A binder at this site had to reconcile hydrophobic packing with polar chemistry: exposed strands and loops offered backbone groups and nonpolar patches, interspersed with lysines and arginines that are costly to strip of water. The target was an MSP domain and PapD-like domain-containing protein from Tylenchina, and the binder was a 70-residue miniprotein with two helices and a C-terminal loop. Nothing was tested at the bench; all structures and effects on binding were model predictions.

Target sequence: MSLNIDPPSSTFDAVKGGLNKHTIVNTTDKRHAFKIKCSNNTSYRVSSVYGFVDANGKKTIDVHRLPGGAPGPDRFVVQWAEVPNEESDPKAPFLAQAQSGEVVFNVEAKAGEEKKE

Starting binder: NEEEEEEREFAETVRHYRREINIYESLLRRAERGEDVGGLTVEELREFLRSLREDLREFLKTPAFQPEPV

Predicted complex (target, then binder):
């Protein structure tokens, strides 16, 4: 595995939504391009759908949950491919179906805990 | 670059909405306890909050930041 996600999971208030940060950590000496997928792409938005993570670098992804929606777990998949330093288009390896890998992180949207009876 | 600028503008806009929502949530809690909060009623504060949350929701639907389906 060449990339890691820190933290590997987070939680949201399902109704209020919110923001959590997940950092793609590249401990290798190879530049990577990435693409982000989500099992629930109606409730979530990310700060970068495609991008690069430099060799020995990091890229933080802001994960926003829209207000509203049902509670439940969801999965994000960070698909990645090694790229040369001169690559200027992070979509290129994915359009060409280059050999890629994946790393995941999970989110859970919980009903707000409001009170005790 | 242009992509970094778009990311920054998105983050700034979301931060603006979330900050405003936090302010009005605080005011609402105070008004619900009976405090005078600049002459705003609980009803007015609830409507402002609903409007802000609706605006944030609509802004977050921006397709450029929607992840692809699994």
């Amino acid at each position: 595995m060449s990339l890691n996600i820190d933290p590997p999971s987070s939680t949201f208030d399902a109704v209020k939504g919110g923001l959590n940060k997940h950092t793609i950590v590249n401990t290798t000496d190879k530049r990577h391009a990435f693409k982000i997928k989500c099992s629930n792409n109606t409730s979530y938005r990310v700060s970068s759908v495609y991008g690069f993570v430099d060799a020995n670098g990091k890229k933080t992804i802001d994960v926003h949950r829209l207000p509203g929606g049902a509670p439940g777990p969801d999965r994000f998949v960070v698909q990645w491919a090694e790229v040369p330093n001169e690559e200027s288009d992070p979509k290129a390896p994915f359009l060409a179906q280059a050999q890629s890998g994946e790393v995941v992180f999970n989110v859970e949207a919980k009903a707000g805990e409001e009170k005790k009876e | 670059n242009e992509e970094e600028e778009e990311e920054r503008e998105f983050a700034e806009t979301v931060r603006h909405y979330r900050r405003e929502i936090n302010i009005y949530e605080s005011l609402l809690r105070r008004a619900e306890r009976g405090e005078d909060v600049g002459g705003l009623t609980v009803e007015e504060l609830r409507e402002f909050l609903r409007s802000l949350r609706e605006d944030l929701r609509e802004f977050l639907k921006t397709p450029a930041f929607q992840p692809e389906p699994v």

## Phe10Val and Arg57Leu

The first variant combined Phe10Val in helix 1 with Arg57Leu in helix 2 and was predicted to bind more weakly than the starting design. Phe10 had rested against target His64, while Arg57 had lain against target Pro67 and hydrogen bonded to its backbone. Valine has less reach than phenylalanine, and leucine has no side-chain donor. Either loss could have mattered, but the variant could not be placed reliably on the target.

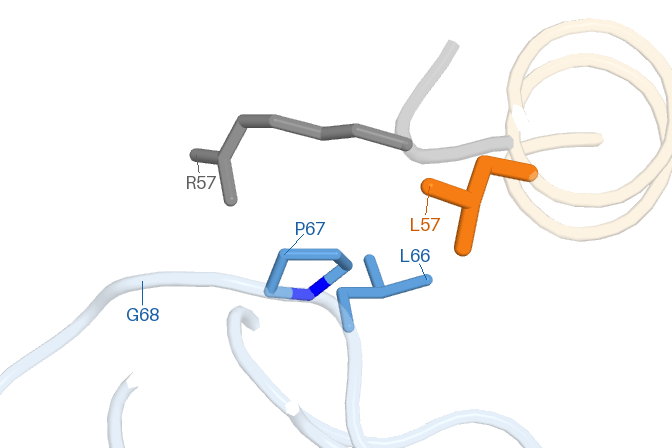
Arg57Leu near target Leu66, Pro67 and Gly68, with the old side chain gray, the new one orange and target residues blue. The close-ups each come from a single predicted structure, whose polar contacts are dashed; the text counts only contacts that most of the models share.

## Glu7Gln and Leu60Ile

Glu7Gln in helix 1, together with Leu60Ile in helix 2, was predicted to be deleterious. Glu7 had formed a salt bridge with target Lys59 and a hydrogen bond to Ser48. Leu60 had touched target His64 and Leu66, with its backbone bonded to Arg45. One substitution removed a charge and the other moved a branch closer to the main chain. Their effects could not be separated, and the binding geometry became uncertain.

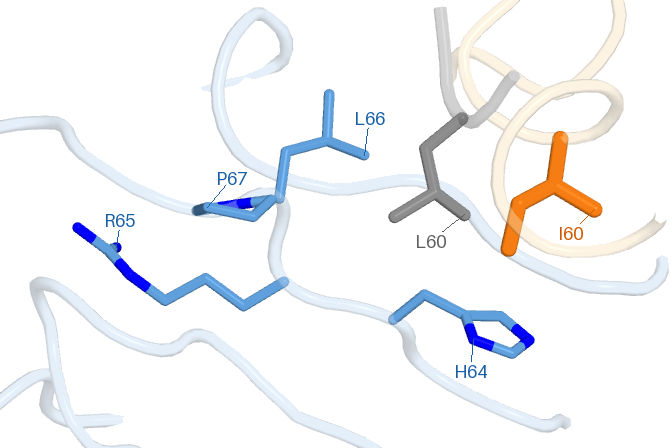
Leu60Ile beside target His64, Arg65, Leu66 and Pro67.

## Glu20Val and Phe65Glu

Pairing Glu20Val in helix 1 with Phe65Glu in the loop was predicted to be beneficial, and this variant became the running best. Glu20 had lacked a consistent partner, whereas valine settled against the nonpolar ring of target Pro67. Glu65 retained the main-chain hydrogen bonding to target Val46, but traded phenylalanine's contact with Ser47 for packing against Val49 and a hydrogen bond to its backbone.

The binder also shifted. Its Glu2 formed a salt bridge with target Lys91, and its His16 engaged target Leu66 and the backbone of Pro67. Meanwhile, binder Phe10 and Val14 left target His64, and Glu7 lost its bond to Ser48. The gain belonged to the pair, perhaps through this repositioning.

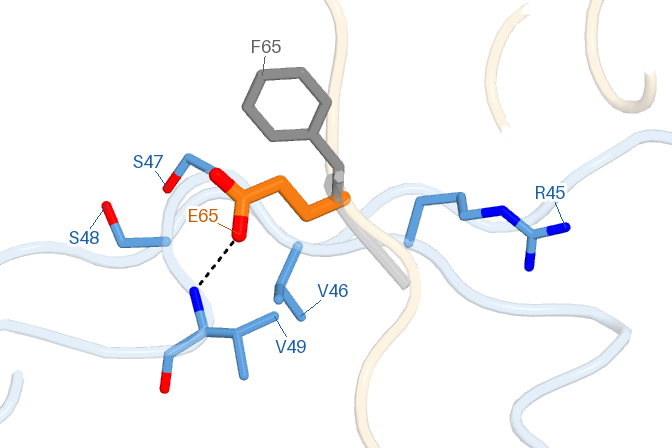
Phe65Glu alongside target Arg45 through Val49.

## Thr13Trp

On this new background, Thr13Trp was predicted to be strongly harmful. The helix 1 threonine had hydrogen bonded to target Arg45 while packing against Leu66, a job suited to a small side chain with both a hydroxyl and a methyl group. An indole probably crowded that space, although no dependable complex emerged to show it.

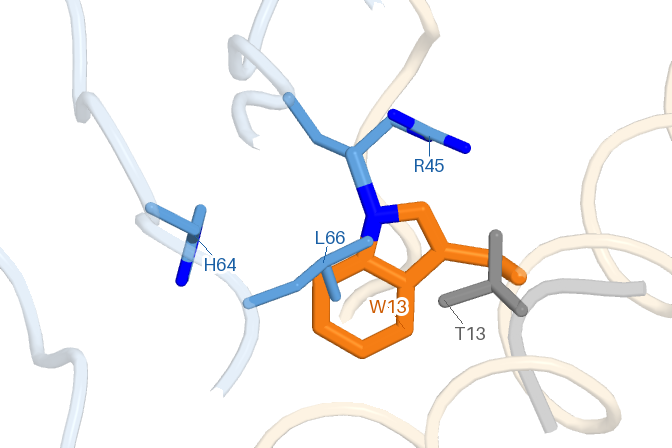
Thr13Trp near target Arg45, His64 and Leu66.

## Glu68Leu

The loop substitution Glu68Leu was predicted to bind far more weakly. Glu68 had lain against target Lys35, formed a salt bridge with it and hydrogen bonded to Tyr50, while its main chain paired with Ile36 and Cys38. Leucine could in principle preserve the backbone bonds, so the loss of a well-defined binding mode suggested that the carboxylate helped hold the loop in place.

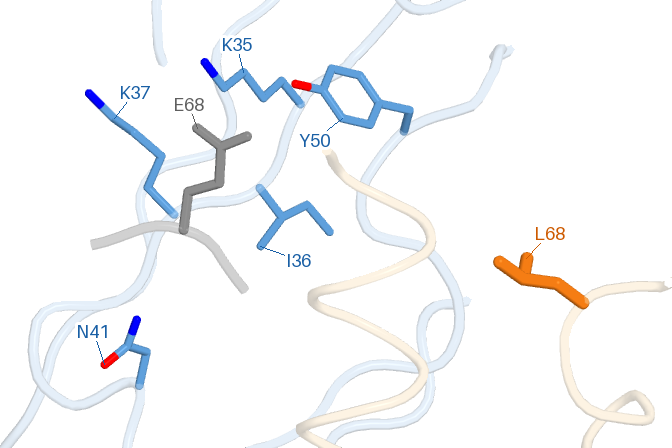
Glu68Leu, laid onto the earlier design's pose, with target Lys35, Ile36, Lys37, Asn41 and Tyr50.

## Phe48Trp and Asp55Gln

Two helix 2 substitutions, Phe48Trp and Asp55Gln, were together predicted to be neutral, leaving the running best unchanged. Tryptophan covered target Val15 and Lys16 as phenylalanine had. Asp55 had only grazed target Lys16, and the longer glutamine hydrogen bonded to its backbone. That bond brought no net benefit in this pair, possibly because it merely replaced one to water.

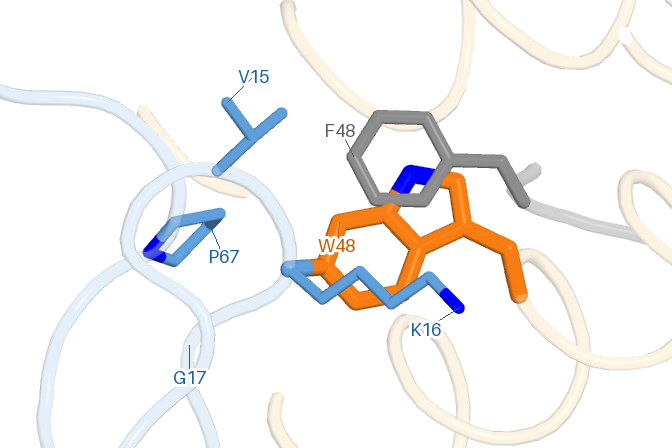
Phe48Trp with target Val15, Lys16, Gly17 and Pro67.

## Thr13Trp and Val70Tyr

Combining Thr13Trp with Val70Tyr at the C-terminus was predicted to be severely deleterious. Val70 had nestled against target Lys37, Cys38 and Ser39, pairing its backbone with Cys38. The variant had no trustworthy placement, but Thr13Trp alone had already had that effect. Tyrosine evidently offered no rescue, and its own effect remained unknown.

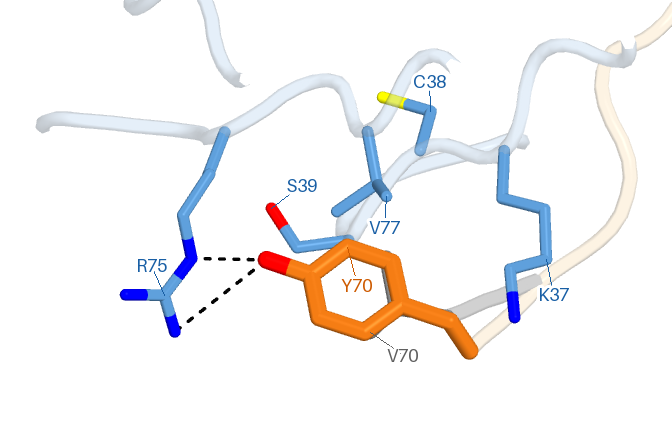
Val70Tyr near target Lys37, Cys38, Ser39, Arg75 and Val77.

## Tyr17His

Much weaker binding was predicted for Tyr17His in helix 1. The tyrosine had covered target Leu66 and Pro67, and aromatic rings pack particularly well against proline. Histidine is smaller and more polar, so it probably covered this patch poorly, though its contacts could not be assigned with confidence.

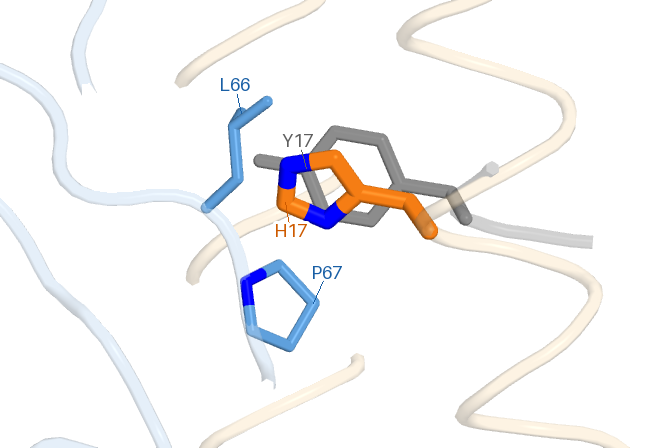
Tyr17His beside target Leu66 and Pro67.

## Glu68Met

Glu68Met was predicted to be very harmful, and the complex was again poorly defined. Methionine is flexible and unbranched, closer in shape to glutamate than leucine is, but it cannot reproduce the salt bridge to target Lys35 or a strong hydrogen bond to Tyr50. The two variants together pointed to polar chemistry as the requirement at binder position 68.

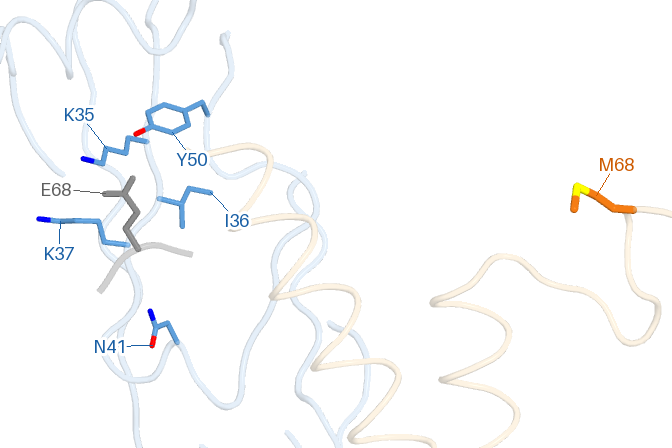
Glu68Met, superimposed on the earlier design's pose, with target Lys35, Ile36, Lys37, Asn41 and Tyr50.

## Phe48Tyr and Glu65Tyr

The variant carrying Phe48Tyr and Glu65Tyr was predicted to bind more weakly. Tyr48 did not maintain phenylalanine's contacts with target Val15 and Lys16. Tyr65 kept the backbone pairing with target Val46 and lay against Arg45, Val46 and Ser47, but gave up Val49.

The binder moved back toward its starting arrangement: its Glu7, Val14 and Arg18 engaged target Ser48, His64 and Gly18, while the contacts of its Glu2 and His16 were lost. Both designs with an aromatic residue at position 65 shared this arrangement, hinting that this position steered the docking, although neither substitution was tested alone.

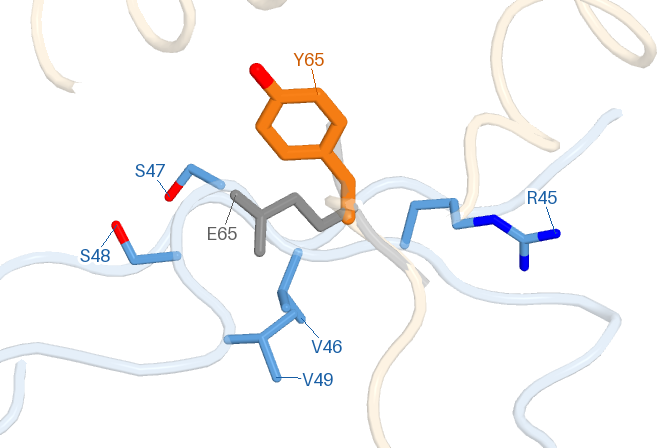
Glu65Tyr alongside target Arg45 through Val49.

## Pro67Asp

Pro67Asp in the binder's loop was predicted to be highly deleterious. This proline had fitted against target Ile36, Lys37, Cys38 and Asn41, with a backbone hydrogen bond to Asn41. Aspartate would loosen the main chain and put a charge where a nonpolar ring had sat. Either could explain why no convincing complex was obtained.

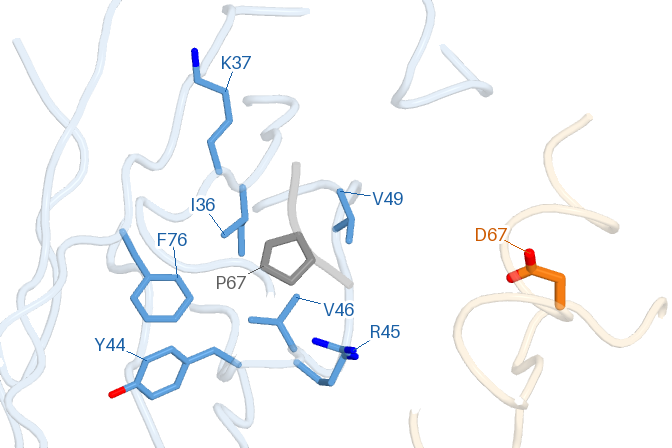
Binder Pro67Asp, laid onto the earlier design's pose, among target Ile36, Lys37, Tyr44, Arg45, Val46, Val49 and Phe76.

## Glu9Asn

Glu9Asn in helix 1 was predicted to be strongly beneficial and was carried into the new running best, alongside Val20 and Glu65. Glu9 had made no persistent contact, whereas asparagine hydrogen bonded to target Arg45. In the loop, binder Glu65 exchanged its packing on target Val49 for Ser48, and Ala64 left target Val46.

Charge alone would have favored glutamate beside an arginine. The shorter amide presumably had the better geometry, though the contacts only partly explained so large a gain.

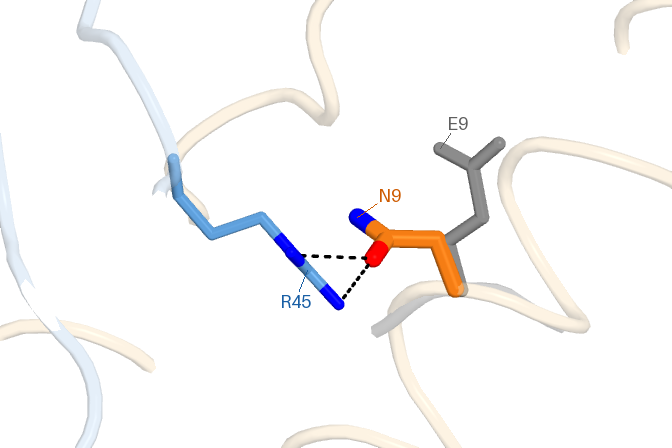
Glu9Asn and target Arg45.

## Asp55Asn

Against the updated running best, Asp55Asn was predicted to be harmful. Asp55 had no lasting partner, and asparagine added hydrogen bonds to the backbone of target Lys16 and Gly17. Binder Leu52 also reached target Lys16, and Phe59 reached Arg45 and His64, but binder Ala64 and Glu65 lost their packing on target His64 and Ser48, respectively. The contacts did not clearly explain the outcome; as with Gln55, bonding to this target loop brought no advantage.

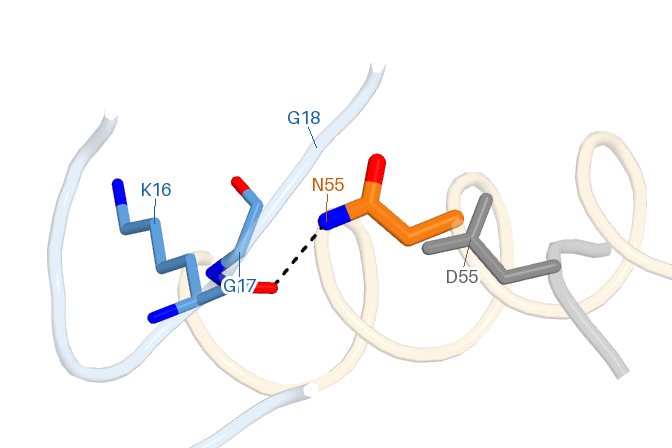
Asp55Asn near target Lys16, Gly17 and Gly18.

## Asp55Asn and Ala64Leu

Far weaker binding was predicted when Asp55Asn was combined with Ala64Leu in the loop. Asn55 made the same bonds as before. Ala64 had touched target Arg45 and His64, and leucine extended this to Val46 and Ser47. Elsewhere, binder Tyr17 bonded to target His64, while binder Glu65 and Pro67 gained packing on target Val49 and Val46, respectively. Since Asn55 alone had cost less, leucine appeared to add a penalty, perhaps through crowding, which the richer contacts did not reveal.

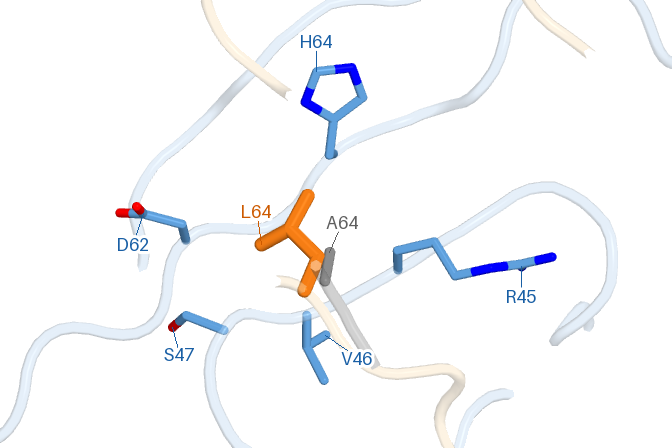
Ala64Leu with target Arg45, Val46, Ser47, Asp62 and His64.

## Val70Gln

Val70Gln was predicted to be harmless but no improvement, so valine stayed. Glutamine preserved the backbone pairing with target Cys38 and leaned against Val77 in place of Lys37, Cys38 and Ser39. This suggested that the terminal residue contributed chiefly through its main chain.

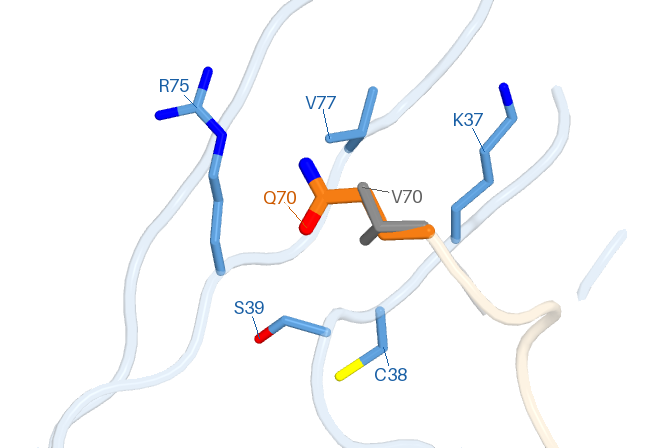
Val70Gln near target Lys37, Cys38, Ser39, Arg75 and Val77.

## Phe48Lys

Phe48Lys was predicted to be markedly deleterious, leaving the binder's position unresolved. Phe48 had packed against target Lys16, and the substitution replaced that ring with a like charge. Lost packing and repulsion were both plausible causes, consistent with tryptophan keeping the contact and the more polar tyrosine losing it in their respective pairs.

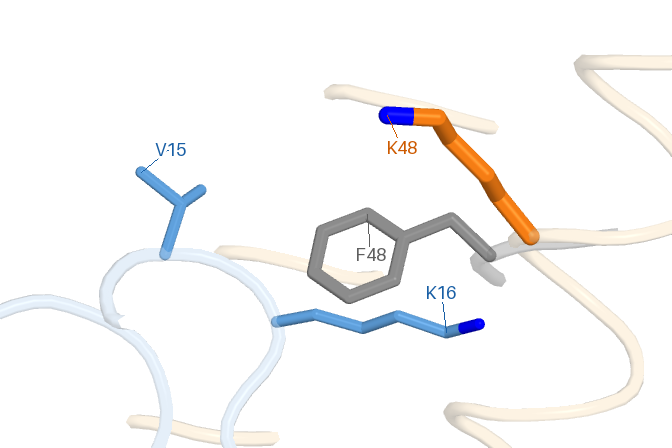
Phe48Lys beside target Val15 and Lys16.

## Glu44Gln and Val70Gln

Glu44Gln in helix 2, combined with Val70Gln, was predicted to bind much more weakly. Glu44 had formed a salt bridge with target Lys115, whereas Gln44 found no stable partner. Gln70 kept its backbone pairing with target Cys38 and touched Ser39 and Val77. Binder Glu65 and Pro67 also lost packing on target Ser48 and Ile36, respectively. Because Val70Gln alone had been neutral, the missing charge at position 44 was the likelier cause.

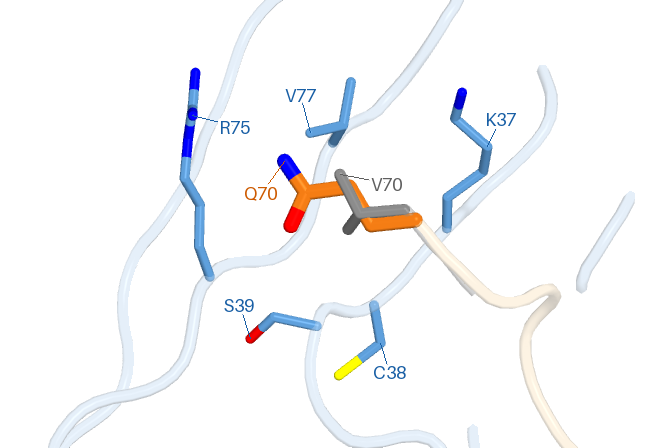
Val70Gln with target Lys37, Cys38, Ser39, Arg75 and Val77.

## What the predictions favored

The best design overall carried Glu9Asn, Glu20Val and Phe65Glu. It had a confidently modelled interface and was predicted to bind far more tightly than the starting design.

Final binder: NEEEEEERNFAETVRHYRRVINIYESLLRRAERGEDVGGLTVEELREFLRSLREDLREFLKTPAEQPEPV

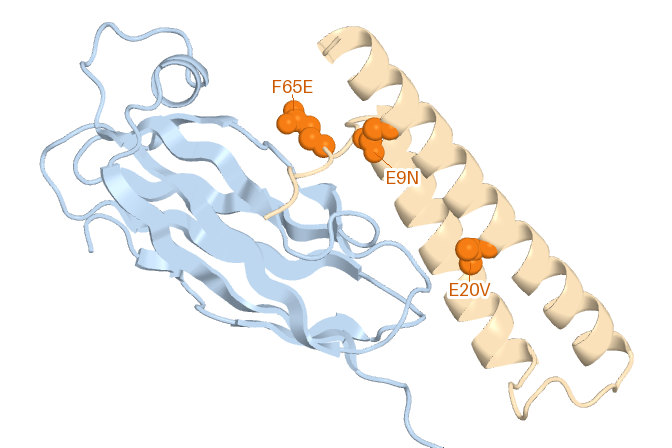
The final complex, with the target pale blue, the binder pale orange and side chains that differ from the start shown as orange spheres.

The predictions favored a binder loop that paired its backbone with target Ile36, Cys38 and Val46. Within that loop, they favored a small residue at 64, proline at 67 and glutamate at 68, facing target Lys35 and Tyr50. Glu65 was supported only in combination, and position 70 accepted valine or glutamine.

On helix 1, the preferred arrangement put Asn9 at target Arg45 and covered target Leu66 and Pro67 with compact Thr13, His16, aromatic Tyr17 and Val20. Helix 2 was best served by a nonpolar aromatic at 48 against target Lys16 and a carboxylate at 44 for target Lys115.

The changes to avoid were bulk at binder position 13 and probably 64, a smaller polar ring at 17, positive charge at 48, aspartate at 67, and loss of the acid at 68 or probably 44. New hydrogen bonds from position 55 brought no predicted gain, so added contacts alone were a poor guide to a better design.